Client: The target is a nucleotide-binding protein from Rhizobiaceae: MDSIVKAAEPPRSAAPADGIRLEASRDKESGKGVFPRIRASSPVADRYEPIMLSPEATIYSFTVIHPNPKSGLKPFALVYADFAEDVRVFGRLALAEGERPRIGAPVRVTTAPDATDVNKDYLFVVAEENVQ
The starting binder is a nanobody: QVQLQESGGGLVQAGGSLRLSCAASRSISSFSALNWYRQPPGMQRELVATILNGRVTMYADSVKGRFTISRDRARNTVYLQMNSLKPEDTGVYYCNARRDSARRNRFYDYWGQGTQVTVSS

Folding the sequences together gives this model.
């Protein structure tokens, strides 16, 4: 994707939660959230309203996958992450060298550079200790 | 307005090393991803290495163990150390930076002009 930057538009103001957001739905009757967003073509679409999840969540549970050392792949975590909108999302947590996941740790939603659909191609990264 | 300028390309024999640099006109800490892509002759551009959110490095399978991406925040520069170069590593290498925007829920990509790397057999 070879695109020119939109005319140097400064950030208008600091948003409380910068970053890419996952798209979910809320059941109008129960108030419970579901991810991914219920498609408009679904026979139950009228029961739901679309919501945008916070860009950060907290780790509810995780497991760490250690690929075969010969593969050259680094360990990664699979997590369930809880969003403030009362939605739990499963996804991969990309780990920095030596980083270990922790239940209750904050994570941010991001995507790999070649991602085309945030709701399918999202990744989590640890959000604490501001990345500099 | 972000400007990225690559340097460090050139001709090298197979088995040799090169270090590419990418100088940015804005703080590299503001990007969600810092990337190197390459375009081999007659082929599509491909992702080679990334630093995701300043923390996580990822590499294409074809370069793992040979290439290392890094950054120097004080110099606003991203590097690609390329060791054990092979003829198939020949191509134009592009620096790319991505910024996520919550306001529009989209990505913005910034590209350098590219630097040629040629690996002779």
How does it sit?

Consultant: All structures and binding effects here are computed estimates, untested by experiment. The binder's CDR2 loop lies against target A94 to A96, T110 and V125, and forms a salt bridge with E99. CDR3 reaches target D18 to R21 and the loop beginning at T111. Binder N35, L47, T50 and R98 gather around target P113.

Client: In CDR1, S32 grazes target T110, while F107 in CDR3 rests on target T111 and V118. Does S32K with F107I improve or worsen binding?

Consultant: It greatly worsens predicted binding, so the start remains the parent sequence. No reliable pose emerges, leaving no contacts to show which change is responsible.

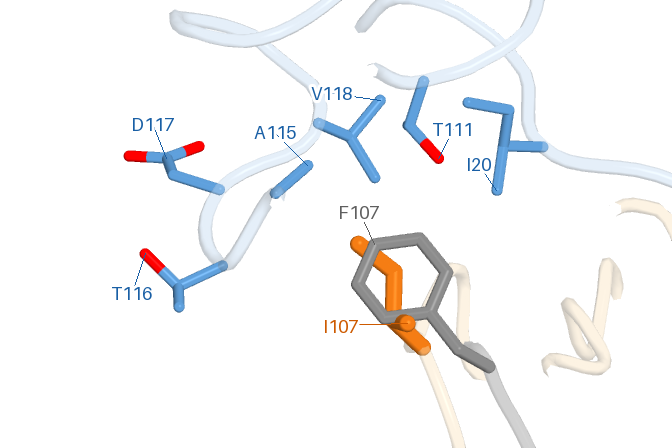
F107I, with the old side chain gray, the new one orange, and target residues including T111 and V118 blue. In every panel, a dashed line is a polar contact in that particular model; the text counts only contacts that most of the models share.

Client: T57 in CDR2 hydrogen-bonds to target K74, and D109 in CDR3 has no lasting contact. What happens to affinity with T57E and D109I?

Consultant: Predicted affinity falls sharply. Glutamate near a lysine might look attractive, but the variant has no dependable pose, and the cause is unclear.

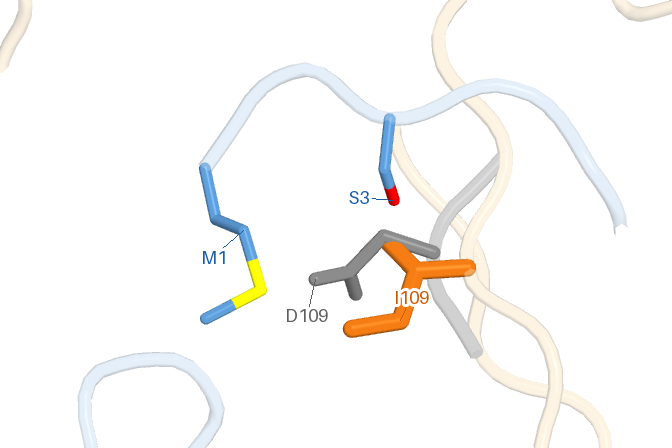
D109I laid onto the parent's pose, with target M1 and S3.

Client: V56 in CDR2 sits against target A94, L95 and A96, and S101 in CDR3 brushes target G19 and I20. Say whether V56S with S101P raises binding.

Consultant: It doesn't; modeled binding is far lower, with no trustworthy placement. Serine may suit that nonpolar patch poorly, or proline may distort CDR3.

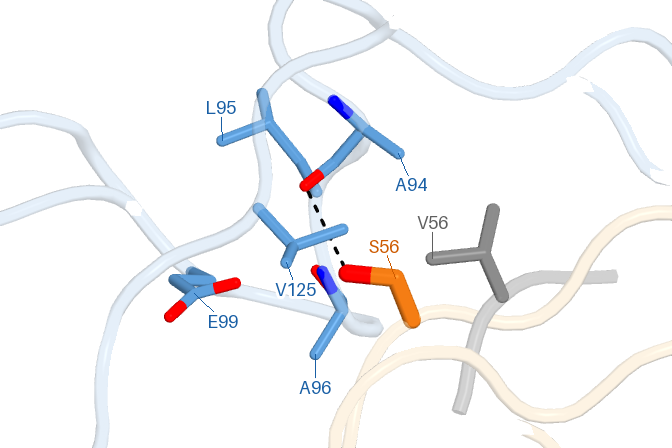
V56S beside target A94, L95 and A96.

Client: Suppose S32T and V56I are introduced, at the light contact with target T110 and on that same patch. What happens to binding?

Consultant: It is expected to improve, and this becomes the parent sequence. T32 still only grazes target T110, while I56 keeps the patch and adds target V125, so its extra carbon plausibly fills a gap. Elsewhere, binder N53 loses its hydrogen bond to target T110, binder D100 gains one, and binder R55 bonds to the target's V126 backbone.

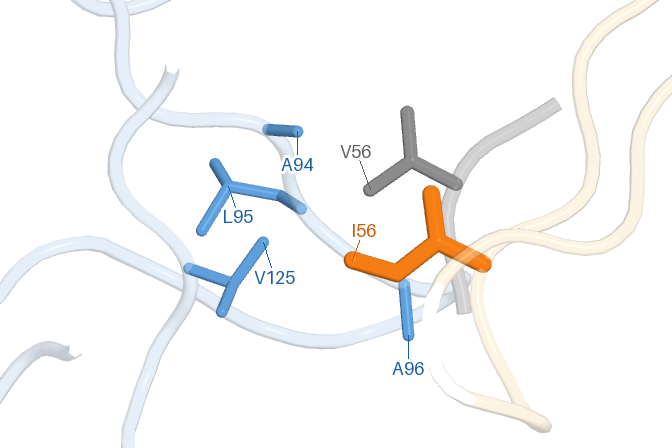
V56I with target A94, L95, A96 and V125.

Client: N53 in CDR2 now just skims target R108, T110 and V125. D100 in CDR3 touches target G19 and I20 and hydrogen-bonds to T110 and T111. Does N53F with D100E improve or worsen binding?

Consultant: It improves predicted binding, and both changes carry forward. F53 lies against all three residues that asparagine skimmed, and E100 keeps the bonds to both threonines. The ring probably covers those strands better, though its contribution isn't isolated.

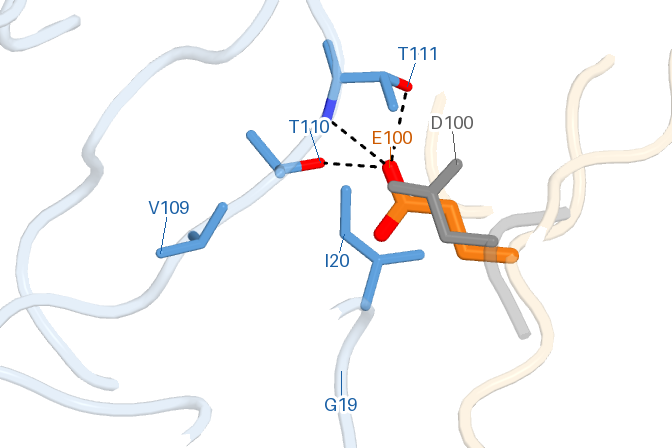
D100E with target I20, T110 and T111.

Client: R55 in CDR2 makes the salt bridge to target E99 and the backbone bond to V126. Binder F107 contacts target T111, A115, T116 and V118. What happens to affinity with R55L and F107M?

Consultant: Computed affinity drops steeply, and no convincing pose remains. Leucine can make neither of arginine's polar interactions, a plausible cause, though losing the ring at 107 may contribute.

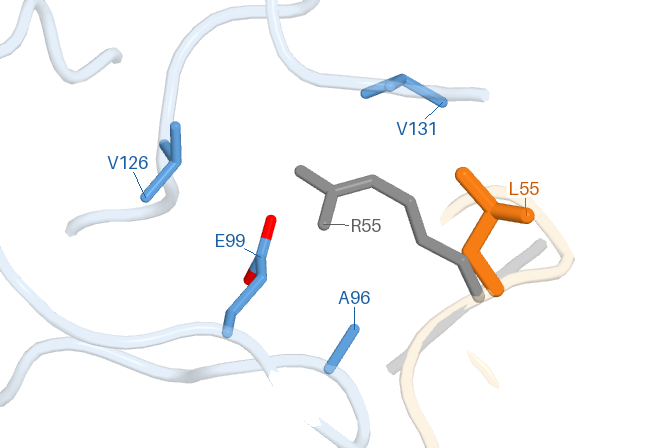
R55L laid onto the parent's pose, near target E99 and V126.

Client: N35 in CDR1 lightly touches target P113, and binder F53 covers target R108, T110 and V125. Say whether N35V with F53M raises binding.

Consultant: It doesn't; predicted binding is about flat, so the parent sequence stays. V35 remains marginal, and M53 holds only target V125. Another sizable hydrophobic side chain seems tolerable at 53, even with less coverage.

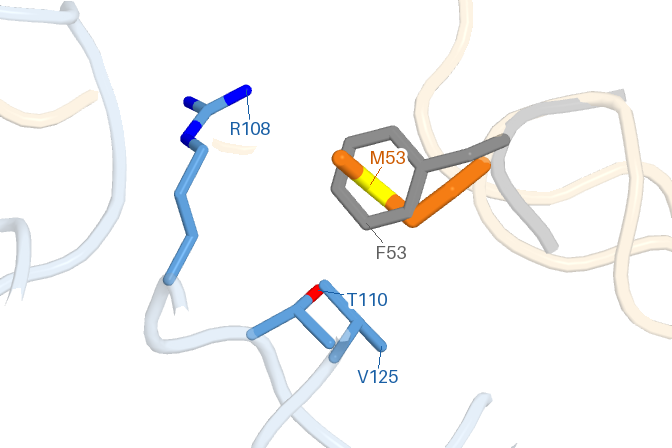
F53M against target R108, T110 and V125.

Client: Suppose F53Y is made at that site, with I56V where isoleucine spans target A94 to A96 and V125. What happens to binding?

Consultant: It is predicted to weaken. Y53 keeps the ring's contacts, but V56 no longer reaches target V125. That fits a preference for isoleucine, although tyrosine's hydroxyl could carry its own cost.

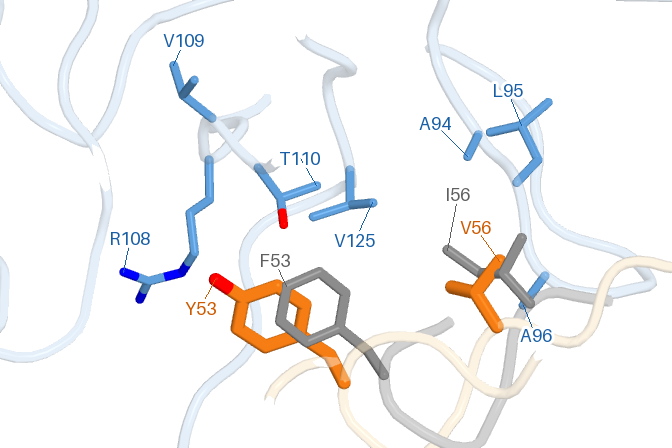
F53Y and I56V with target A94 to A96, R108, T110 and V125.

Client: At those same two contacts, does F53G with I56V improve or worsen binding?

Consultant: It worsens modeled binding severely. G53 only brushes target R108, and V56 touches just target A94 and L95. This variant differs from the previous one only at 53, so the larger drop suggests a need for side-chain bulk there, or a penalty for glycine's flexibility.

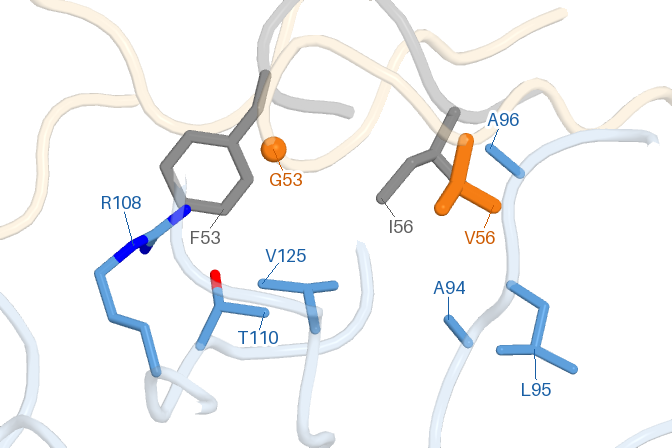
F53G and I56V near target A94, L95, R108 and V125.

Client: A102 in CDR3 rests on target D18 and G19. What happens to affinity when A102G accompanies I56F on the nonpolar patch?

Consultant: Predicted affinity falls a long way. F56 touches the same residues as isoleucine, and G102 makes a backbone hydrogen bond with target G19. Binder R55 gains a salt bridge to target E128 but loses its V126 bond. The ring may be too bulky, or glycine may loosen CDR3; the contacts alone don't explain so large a loss.

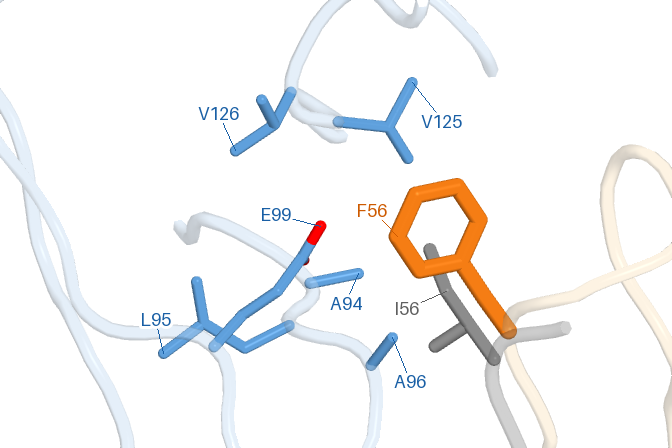
I56F with target A94 to A96, V125 and V126.

Client: N105 in CDR3 bonds to the target's R21 backbone and touches its M52, while binder F107 lies along target T111, A115, T116 and V118. Say whether N105S with F107V raises binding.

Consultant: It doesn't; it lowers computed binding. The binder shifts, with S105 and V107 making backbone bonds to target G19 and A17 respectively, and V107 settling on target G19 and I20. These contacts apparently fail to replace those of the larger side chains.

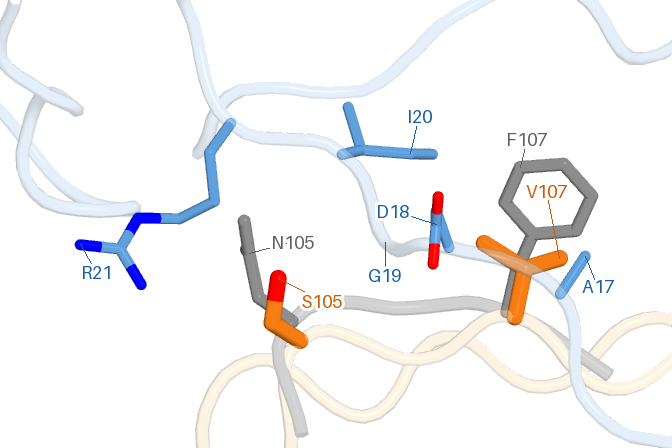
N105S and F107V near target A17 to R21, with the old binder laid onto the new pose.

Client: Binder E100 touches target I20 and bonds to T110 and T111, while R104 in CDR3 has no stable partner. Suppose E100Q and R104E are introduced. What happens to binding?

Consultant: It is predicted to improve, giving a new parent sequence. The pose shifts, and Q100 keeps target I20 and T110 but bonds to the V109 backbone instead of T111. Binder N35, L47 and R55 gain packing against target P113, D114 and A96 respectively. Glutamine can donate a hydrogen bond where charged glutamate cannot, which may help. E104 finds no steady contact, but the charge reversal could also matter.

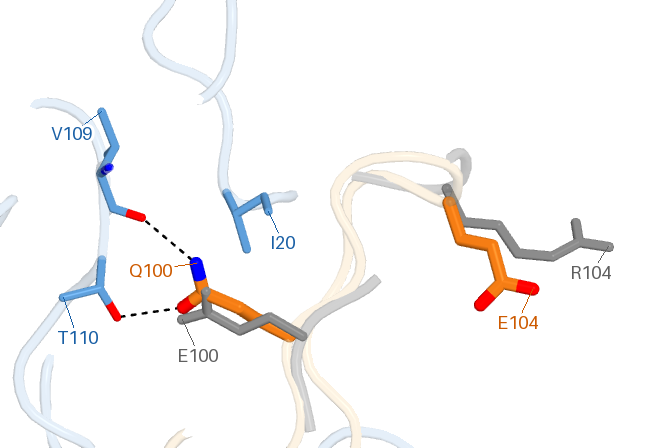
E100Q and R104E with target I20, V109 and T110, the old binder overlaid on the new pose.

Client: L52 in CDR2 leans on target T110, and binder F107 now meets target I20 and T111. Does L52M with F107I improve or worsen binding?

Consultant: It worsens predicted binding. In a shifted pose, M52 merely skims target A94, T111 and L123, and I107 grazes target T111 and V118. Looser packing at either position is a likely reason.

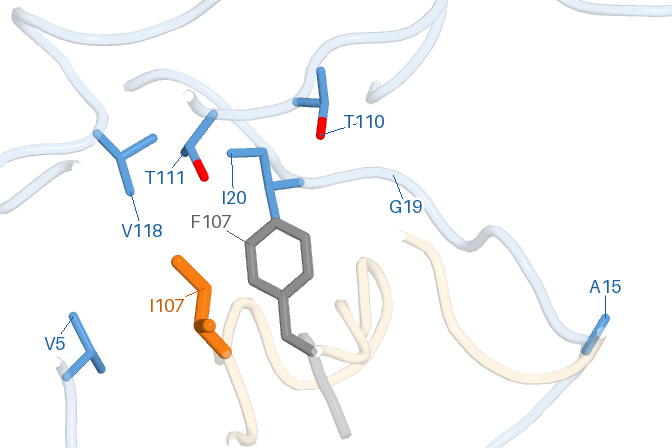
F107I near target I20, T111 and V118.

Client: Binder N35 and CDR3's R98 both press against target P113, and R98 also bonds to its backbone. What happens to affinity with N35M and R98S?

Consultant: Modeled affinity falls heavily. The binder adopts a different pose, with both new residues in faint contact with target R92. Serine lacks arginine's reach and methionine may crowd the site, so the grip around target P113 probably helps set the orientation.

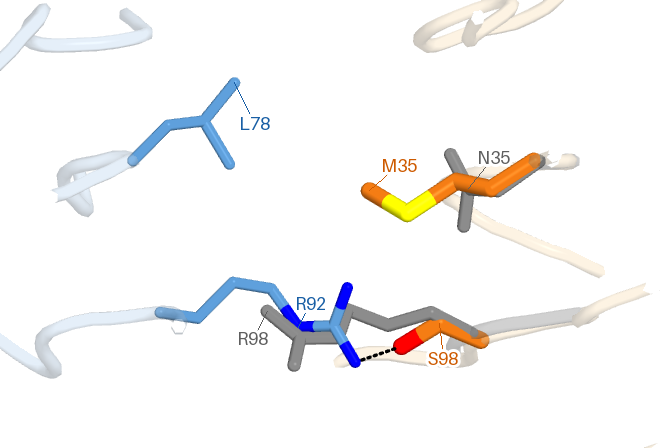
N35M and R98S near target L78 and R92, with the old binder laid onto the new pose.

Client: Binder R55 engages target A96, E99 and V126, while Y108 in CDR3 makes no consistent contact. Say whether R55G with Y108F raises binding.

Consultant: It doesn't; predicted binding is much weaker, with no credible pose. Y108F is a mild change, so suspicion falls on losing arginine, especially as the variant containing R55L fares similarly.

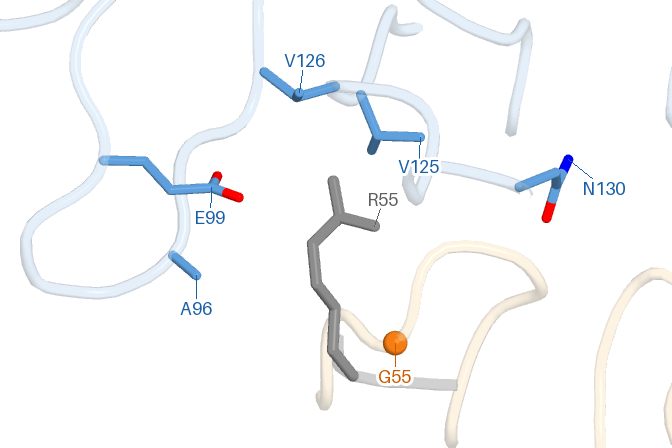
R55G with target A96, E99 and V126.

Client: Binder Q100 bonds to target V109 and T110, and binder F107 rests on target I20 and T111. Suppose Q100E and F107I are introduced. What happens to binding?

Consultant: Little change is predicted, and the parent sequence stays. The pose shifts, E100 regains its bonds to target T111, I107 keeps target I20, and binder T32 picks up target A17 and D18. These gains may offset the lost ring. Evidently neither Q100 nor F107 is indispensable in the model.

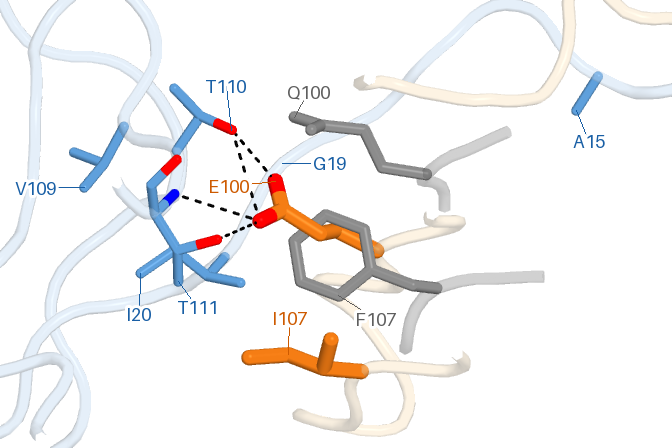
Q100E and F107I with target I20, V109, T110 and T111.

Client: With F53 on target R108, T110 and V125, and F107 on target I20 and T111, does F53H with F107Y improve or worsen binding?

Consultant: It worsens computed binding. H53 hydrogen-bonds to target T110 but loses R108, while Y107 leaves target I20 for V118 and a bond to the A115 backbone. The binder shifts, and its N35 and R98 stop packing against target P113. The new polar bonds seemingly don't repay the lost packing.

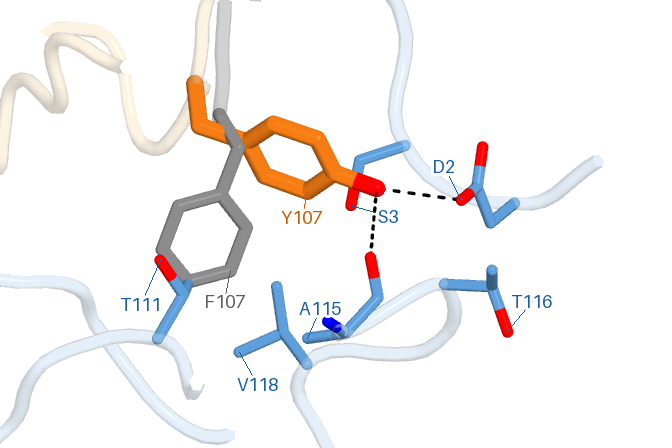
F107Y near target T111, A115 and V118, with the old binder overlaid on the new pose.

Client: Which design is best overall?

Consultant: The one carrying S32T, N53F, V56I, D100Q and R104E. Its predicted binding is far better than the start's, with moderate confidence in the interface. Its sequence is: QVQLQESGGGLVQAGGSLRLSCAASRSISSFTALNWYRQPPGMQRELVATILFGRITMYADSVKGRFTISRDRARNTVYLQMNSLKPEDTGVYYCNARRQSARENRFYDYWGQGTQVTVSS

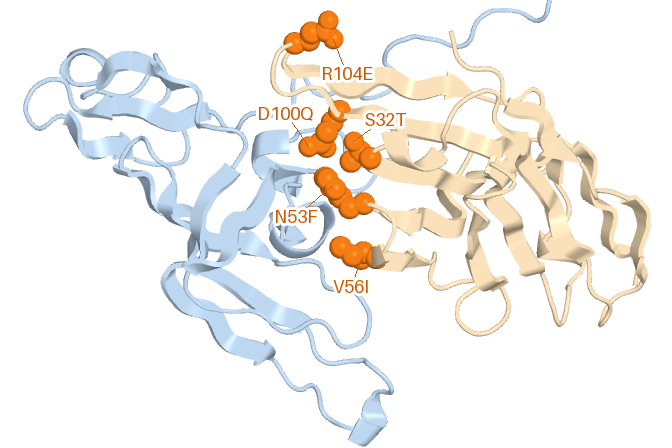
The final complex, with the target pale blue, the binder pale orange and side chains that differ from the start as orange spheres.

Client: What does this target want from a binder?

Consultant: The predictions favor hydrophobic coverage from CDR2: phenylalanine at 53 over target R108, T110 and V125, with methionine apparently tolerated; isoleucine at 56 spanning target A94 to A96 and V125; and leucine at 52 against target T110. They also favor two binder arginines, R55 pairing with target E99, and R98 holding target P113 alongside binder N35, L47 and T50.

In CDR3, they favor glutamine or glutamate at 100 to bond with target T110, asparagine at 105 for the target's R21 backbone, and phenylalanine at 107, where isoleucine passes in only one setting.

Because the changes come in pairs, these individual preferences are inferences. On that basis, the predictions argue against removing either arginine, placing glycine or a more polar ring at 53, and going smaller or much bulkier than isoleucine at 56.